# Fitting a minibinder to NusG

A surface that mixes hydrocarbon with charge poses a chemical problem: a binder must cover the nonpolar groups without stranding polar ones away from water. The site on the transcription antitermination factor NusG from *Sphingomonas* was such a surface, with aliphatic and aromatic side chains beside a loop bearing histidine and arginine.

Target sequence: MGRAVEADDWCILTTASVRTLALAASLRESGMRAWTPVRTERRKGRGKSRNEVVSFDVAITPTFVFVGAEHKAELIQAGYLPVSPYPAFRIMRHRGAIPVIADASLAPLRAAEDRFRRSLLKSTRQRVEAGTTWRMTKGAFAGMTGIVERGGDKDARVSFGSGFVVTIASYLFGTDVVQAGTEPDLGLAA

Starting binder, 66 residues: EKTEIIKKGEATGTLTYLEDDKAEIIINYKDKDGNEQEETFILYGSEPDDDEIEKFILNLLNVFTQ

The two are predicted to dock like this:
Amino acid sequence: MGRAVEADDWCILTTASVRTLALAASLRESGMRAWTPVRTERRKGRGKSRNEVVSFDVAITPTFVFVGAEHKAELIQAGYLPVSPYPAFRIMRHRGAIPVIADASLAPLRAAEDRFRRSLLKSTRQRVEAGTTWRMTKGAFAGMTGIVERGGDKDARVSFGSGFVVTIASYLFGTDVVQAGTEPDLGLAA
Amino acid sequence: EKTEIIKKGEATGTLTYLEDDKAEIIINYKDKDGNEQEETFILYGSEPDDDEIEKFILNLLNVFTQ
Repeated sequence: MGRAVEADDWCILTTASVRTLALAASLRESGMRAWTPVRTERRKGRGKSRNEVVSFDVAITPTFVFVGAEHKAELIQAGYLPVSPYPAFRIMRHRGAIPVIADASLAPLRAAEDRFRRSLLKSTRQRVEAGTTWRMTKGAFAGMTGIVERGGDKDARVSFGSGFVVTIASYLFGTDVVQAGTEPDLGLAA
Repeated sequence: EKTEIIKKGEATGTLTYLEDDKAEIIINYKDKDGNEQEETFILYGSEPDDDEIEKFILNLLNVFTQ
């Protein structure tokens, strides 16, 4: 007699590597709690685009999609349909039972997803120029606008006036610090 | 109880089957700065098939060693 299933527990689905992102997207589109960690890769284009750098998403855990344990019965029933509304998948099983993973156990994967995102930002941001104006989006200084006094490859000094200066890592410019008059994308996702 | 170890380079994934249908996966690795790190994943309900759990652990090792 094991632990009772918690409301935020997850089942693990398996699928072909190439279907991982499509499966997660299809489940989410249907209203399910579904997630697979994703990162962005950049590479040279193909054919006529060989001189361009293109970006595309790849699964961090290929073949695995996490789906809320509350959807277990619906997903089992989908497997019996003549035509499934989802890309092909299996629910991870052991000896007839479907194991669940606690939501807290997925935190390292969420952290890995964020780490890849920040690493990409670092690789694409070389320098913040002195004299440019930026606004903080997070922390105790959210909403304050400052002028870059000294830029650099690793960090920049930003003055908010009256001798108030903060050193900010350059890779945070564009997400946690935005150029004045520019709104971040949905802001909260960054 | 029973423990299995899966290695990728210096990183390891340790699978331990515990009481109450609990399986514990511990991923030990060095981060980019060379610091030792440890991440824990807990599964409940039953033991996954060895092939599926081993693939899962290898995926986790790949995630944390990149």

None of these binders was made or assayed; all structures and outcomes were computed. Each mutant was built on, and compared with, the best design so far, called the incumbent.

## The binder's helix and outlying positions

The first mutant had valine in place of Asn59, a helix residue resting against target Thr61 and Phe64. It was predicted to outbind the starting design and became the incumbent. Valine kept both neighbours, probably suiting their methyl group and aromatic ring better than an amide did.

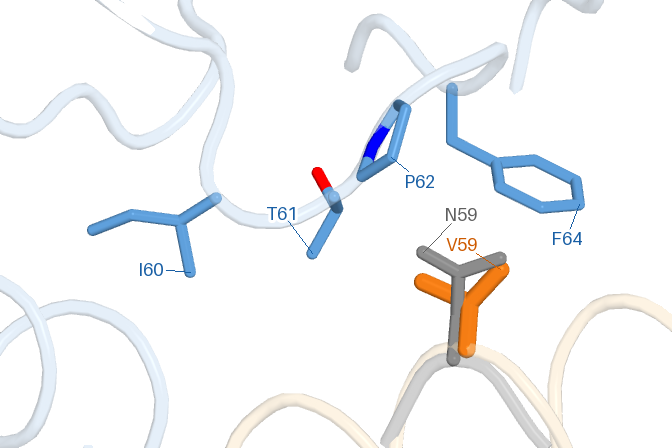
Valine (orange) in place of Asn59 (gray), with target Ile60, Thr61, Pro62 and Phe64 (blue). Throughout, dashed lines are the polar contacts of just the one model drawn; the text follows the consensus of the predictions, so the two can differ.

Next came proline in place of Glu19, which had no steady target contact, and arginine in place of Lys55, which grazed target Phe64. Predicted binding improved, and both were kept. Arg55 lay against that ring and hydrogen-bonded to target Thr63, while Pro19 made no lasting contact. Arginine seemed the likelier contributor, but neither was tried alone.

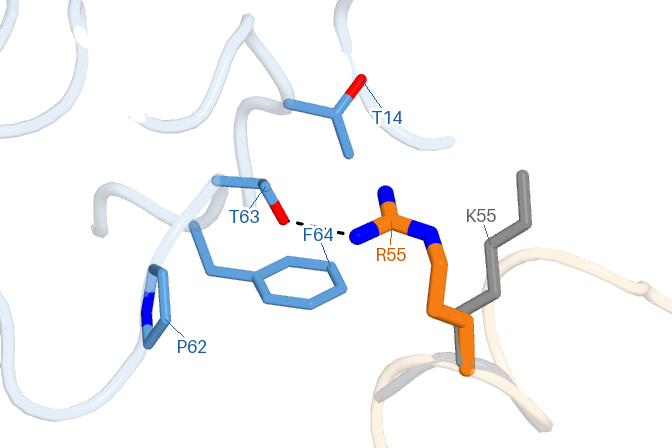
Arginine in place of Lys55, with target Thr14, Pro62, Thr63 and Phe64.

With glutamine in place of Glu1, a terminal residue outside the interface, affinity was expected to stay put, and the incumbent stood. Glutamine also found no partner. Contacts from binder Asp50 to target His94 and binder Glu52 to target Thr14 lapsed without evident cost.

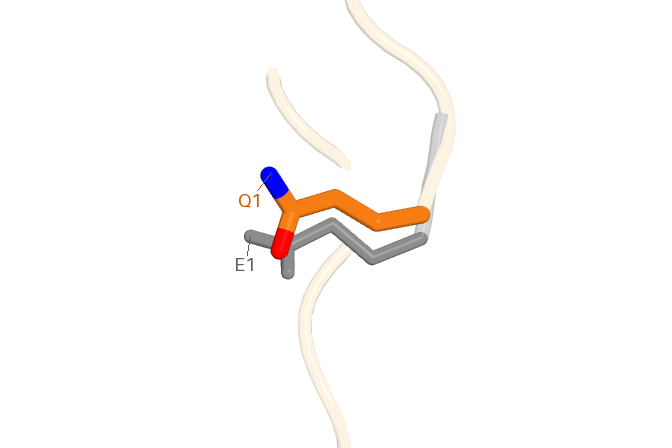
Glutamine in place of Glu1, with no target residue close enough to draw.

## Where strand and helix meet the target

Asparagine in place of Asp50, a loop residue hydrogen-bonded to target His94, accompanied glutamine in place of Leu60, which met target Leu109 from the helix. The pair amounted to a large loss of predicted binding. Both new residues only brushed the target. A polar amide probably suited Leu109 poorly, though this mutant alone could not apportion the loss.

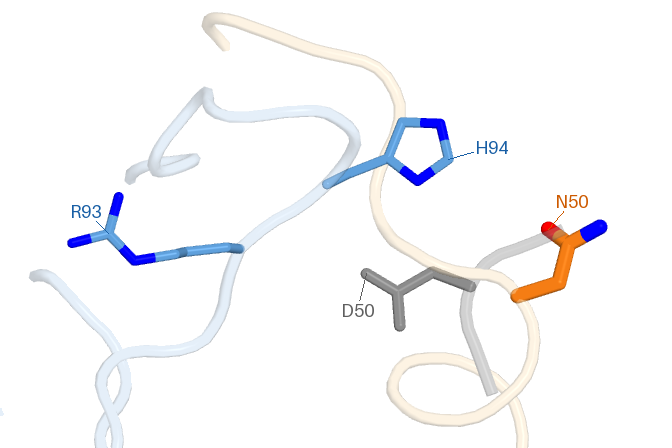
Asparagine in place of Asp50, with target Arg93 and His94.

On the binder's fourth strand, Phe41 touched target Ile101, Ser105, Pro108 and Leu109, and binder Leu43 shared Ile101. Binding was computed for arginine in place of Phe41 with threonine in place of Leu43, and it suffered greatly. The mutant could not be placed reliably on the target. Presumably, charged and polar groups made poor cover for this largely hydrophobic patch.

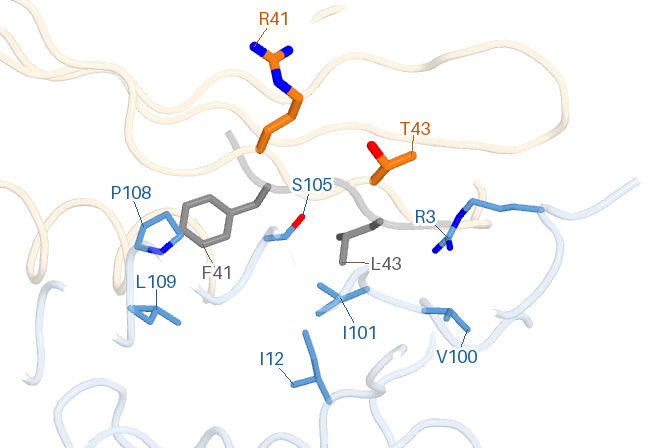
Arginine in place of Phe41 and threonine in place of Leu43, with target Ile101, Ser105, Pro108 and Leu109.

Another mutant had alanine in place of both Glu39, which leaned on target Pro108, and Arg55, the partner of target Thr63 and Phe64. In the prediction, it bound less strongly than the incumbent. Ala39 still reached the proline, whereas Ala55 lost the hydrogen bond and most of the ring contact, suggesting that position 55 needed more reach.

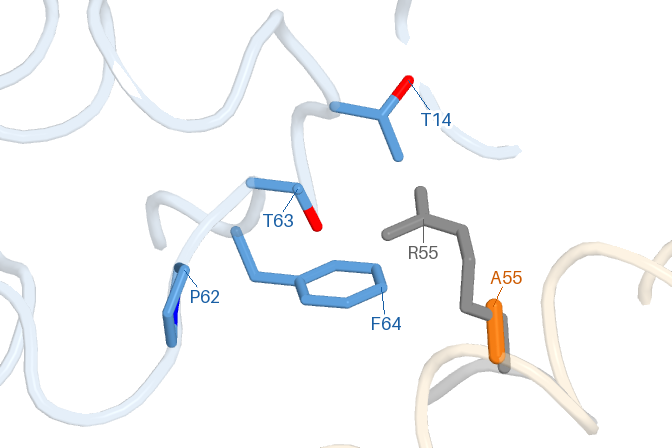
Alanine in place of Arg55, with target Thr14, Pro62, Thr63 and Phe64.

## Around target His94 and Arg95

Binder Asp49 formed a salt bridge with target Arg95, while binder Glu52 paired with target Arg90, hydrogen-bonded to Thr14 and touched Met92. With histidine in place of Asp49 and threonine in place of Glu52, the binder was predicted to fall far short of the incumbent. The methionine contact survived, but both salt bridges and the hydrogen bond vanished. Lost charge pairing was the likely cause.

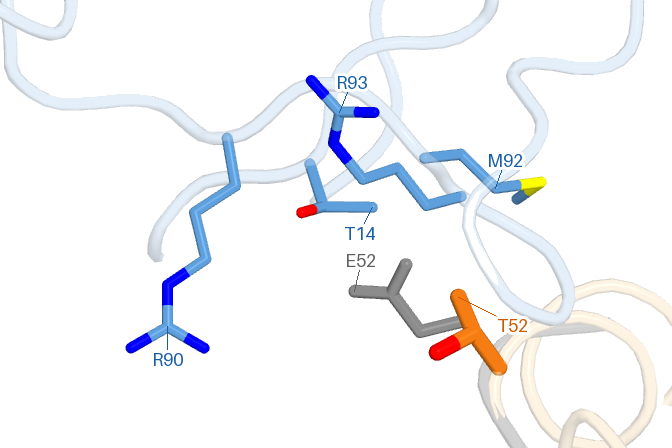
Threonine in place of Glu52, with target Thr14, Arg90, Met92 and Arg93.

Tryptophan in place of Pro48, whose backbone hydrogen-bonded to target His94, was combined with tyrosine in place of Asp49, the partner of target Arg95. The modelled binder bound worse. Trp48 only skimmed His94, while Tyr49 lay against both target residues and made a backbone hydrogen bond to His94. Aromatic contact apparently did not make up for the lost charge or proline's rigidity.

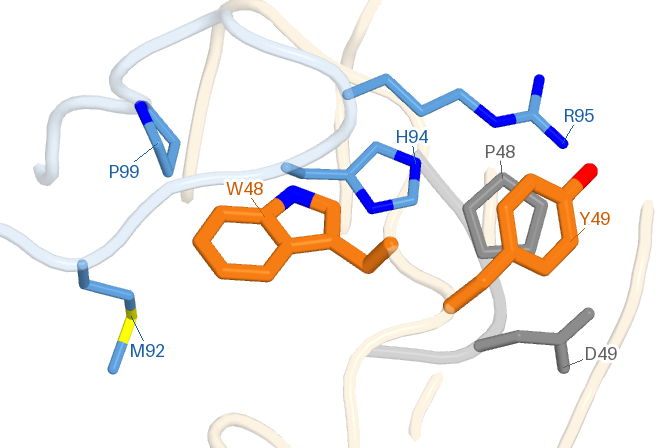
Tryptophan in place of Pro48 and tyrosine in place of Asp49, with target Met92, His94, Arg95 and Pro99.

Asparagine in place of Asp50, which hydrogen-bonded to target His94, was then tried alone. Affinity was expected to decrease. Asn50 held no steady contact, perhaps because a neutral amide attracted histidine less in this loop setting. The loss was smaller than when Gln60 accompanied it, implying that the glutamine had done harm of its own.

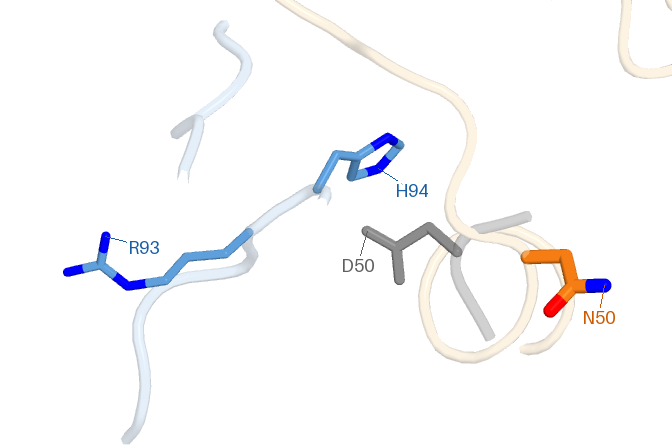
Asparagine in place of Asp50, with target Arg93 and His94.

The same mutation returned alongside valine in place of Ser46, which had scarcely reached target Pro99. This pair was a predicted gain, and both mutations entered the incumbent. Val46 settled against Pro99, Asn50 touched target His94, binder Ile42 gained a backbone hydrogen bond with target Ala102, and binder Glu47 formed a salt bridge with target Arg95. Since asparagine alone had hurt, the credit went to valine, probably for covering the nonpolar proline ring.

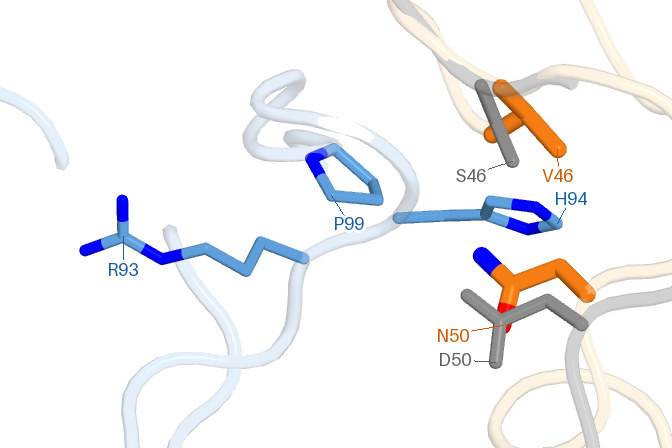
Valine in place of Ser46 and asparagine in place of Asp50, with target Arg93, His94 and Pro99.

Binding was next computed for arginine in place of Asp21, a loop residue without a steady partner. It helped greatly and was kept. Arg21 merely grazed target Ala97, and binder Glu47 exchanged its salt bridge for simple contact with target Arg95. These contacts did not explain so large a gain.

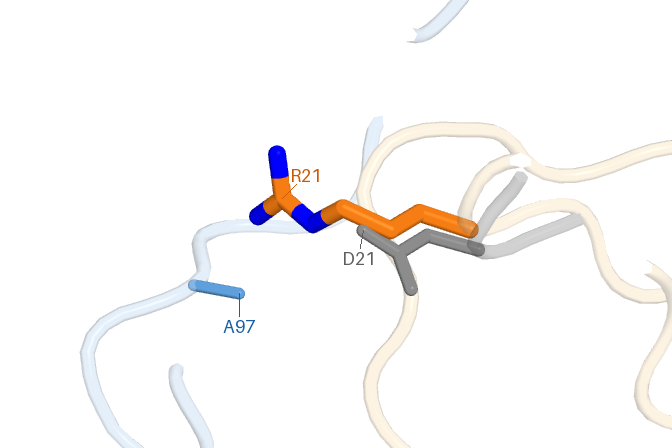
Arginine in place of Asp21, with target Ala97.

## The margins of the interface

Valine was put in place of both Glu39 and the binder's own Phe64, each of which touched target Pro108. In the prediction, this mutant bound far less strongly than the incumbent. No dependable bound arrangement emerged. Because alanine at 39 had still reached the proline, loss of the aromatic ring was a plausible cause, though not an isolated one.

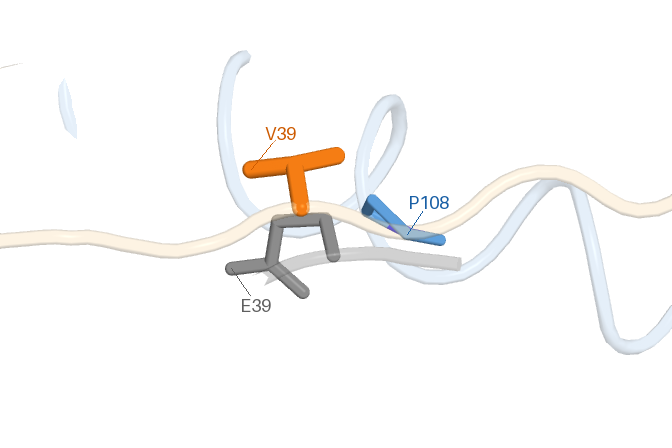
Valine in place of Glu39, with target Pro108.

Binder Gly45 lay in a loop, lightly touching target Ala97, Ile98 and Pro99. The mutant with threonine in place of Gly45 was predicted to match the incumbent and was not kept. Threonine rested on Ile98, a contact that apparently brought no net benefit.

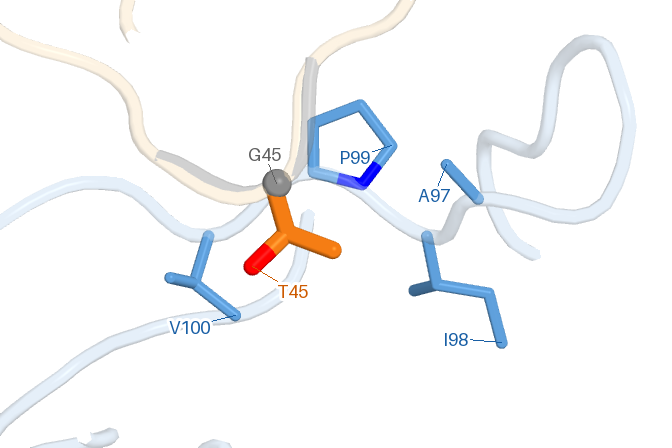
Threonine in place of Gly45, with target Ala97, Ile98, Pro99 and Val100.

With phenylalanine in place of Gln66, the terminal residue that brushed target Arg39 and Phe116, modelled binding was about the same, so glutamine stayed. The ring made fuller contact with both, but ordering a loose chain end may have offset the benefit.

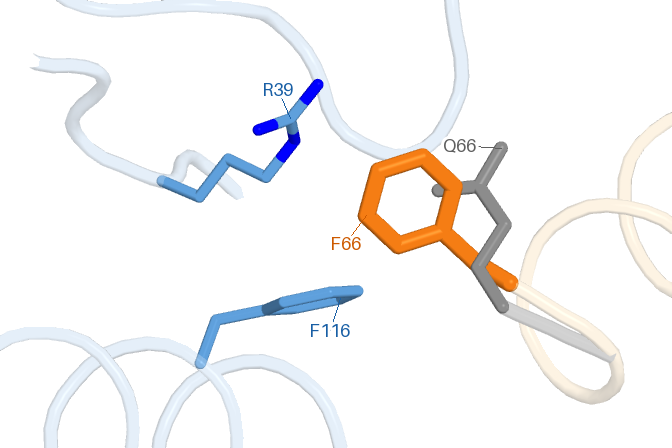
Phenylalanine in place of Gln66, with target Arg39 and Phe116.

## From the binder's acidic loop to its helix

With lysine in place of Glu47, which lay against target Arg95, affinity was expected to drop steeply. Lysine only skimmed target His94, Arg95 and Ala97, and binder Asp49 lost its salt bridge. Repulsion between lysine and arginine probably disturbed the loop.

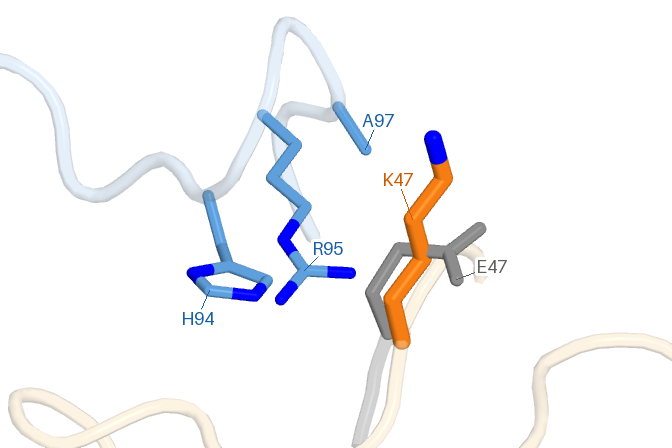
Lysine in place of Glu47, with target His94, Arg95 and Ala97.

Aspartate in place of Asn50, which touched target His94, was paired with phenylalanine in place of Arg55, which engaged target Thr63 and Phe64. The result was a large predicted loss. Phe55 kept both neighbours but lacked the hydrogen bond, Asp50 only grazed target Pro99, and binder Glu47 and Asp49 each lost a contact. Either mutation could have been responsible, since aspartate's earlier advantage need not have survived the arrival of Val46 and Arg21 in the binder.

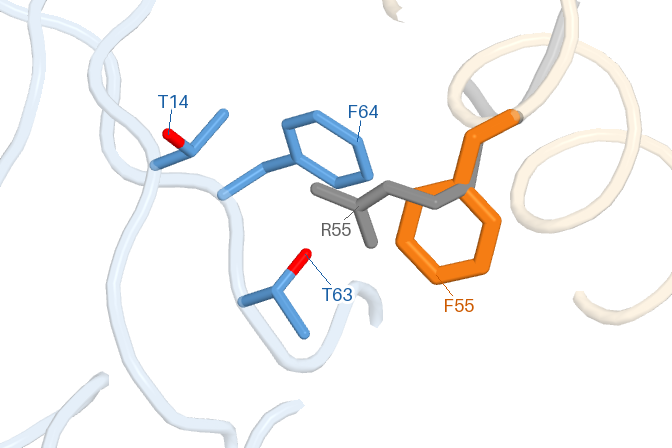
Phenylalanine in place of Arg55, with target Thr14, Thr63 and Phe64.

Binding was computed for asparagine in place of Val59, which sat against target Thr61 and Phe64. This reversal hurt greatly. Asparagine kept both contacts and added a hydrogen bond to the backbone of target Pro62, while binder Asp49 lost its salt bridge. The new bond probably failed to repay the cost of stripping water from the amide.

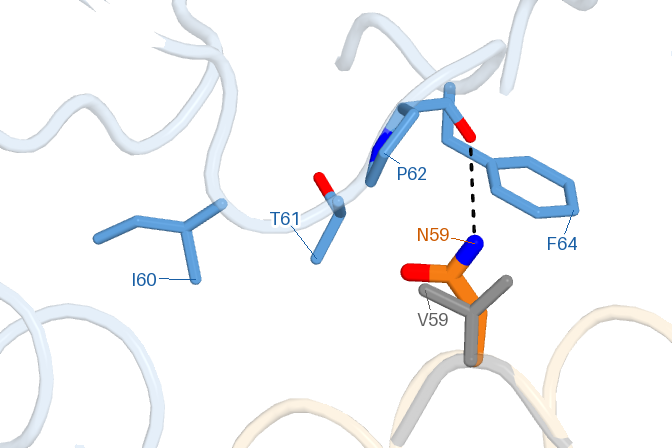
Asparagine in place of Val59, with target Ile60, Thr61, Pro62 and Phe64.

## The whole interface

The best design was the incumbent established by arginine in place of Asp21. It carried Pro19, Arg21, Val46, Asn50, Arg55 and Val59, and was predicted to bind far better than the starting design, through a confidently modelled interface.

Final sequence: EKTEIIKKGEATGTLTYLPDRKAEIIINYKDKDGNEQEETFILYGVEPDNDEIERFILVLLNVFTQ

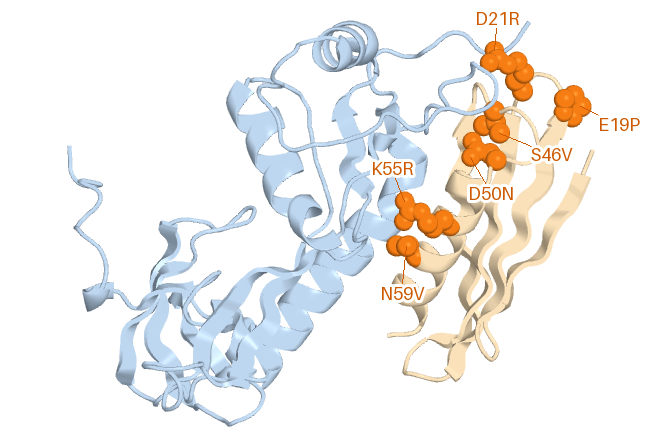
The final complex, with the target pale blue, the binder pale orange and side chains that differ from the start as orange spheres.

The predictions favored a hydrophobic centre. Binder Phe41, Leu43, Leu60 and Phe64 covered target Ile101, Pro108 and Leu109, although these binder positions were changed only in double mutants. Small nonpolar valines suited position 59, against target Thr61 and Phe64, and position 46, against target Pro99. Backbone hydrogen bonds from binder Ile42 and Tyr44, and the contact of binder Phe56 with target Phe64 and Phe66, also formed part of the interface, but those residues were never varied.

Around that centre, the predictions favored a long hydrogen-bond donor at binder position 55, and acidic Glu47, Asp49 and Glu52, together with Pro48, near the target's basic loop. Arginine was strongly favored at 21 for unclear reasons, and asparagine at 50 succeeded only alongside Val46. They argued against polar groups in the hydrophobic centre, positive charge at 47 and paired aromatics at 48 and 49, and gave no reward for extra contact at 45 or 66.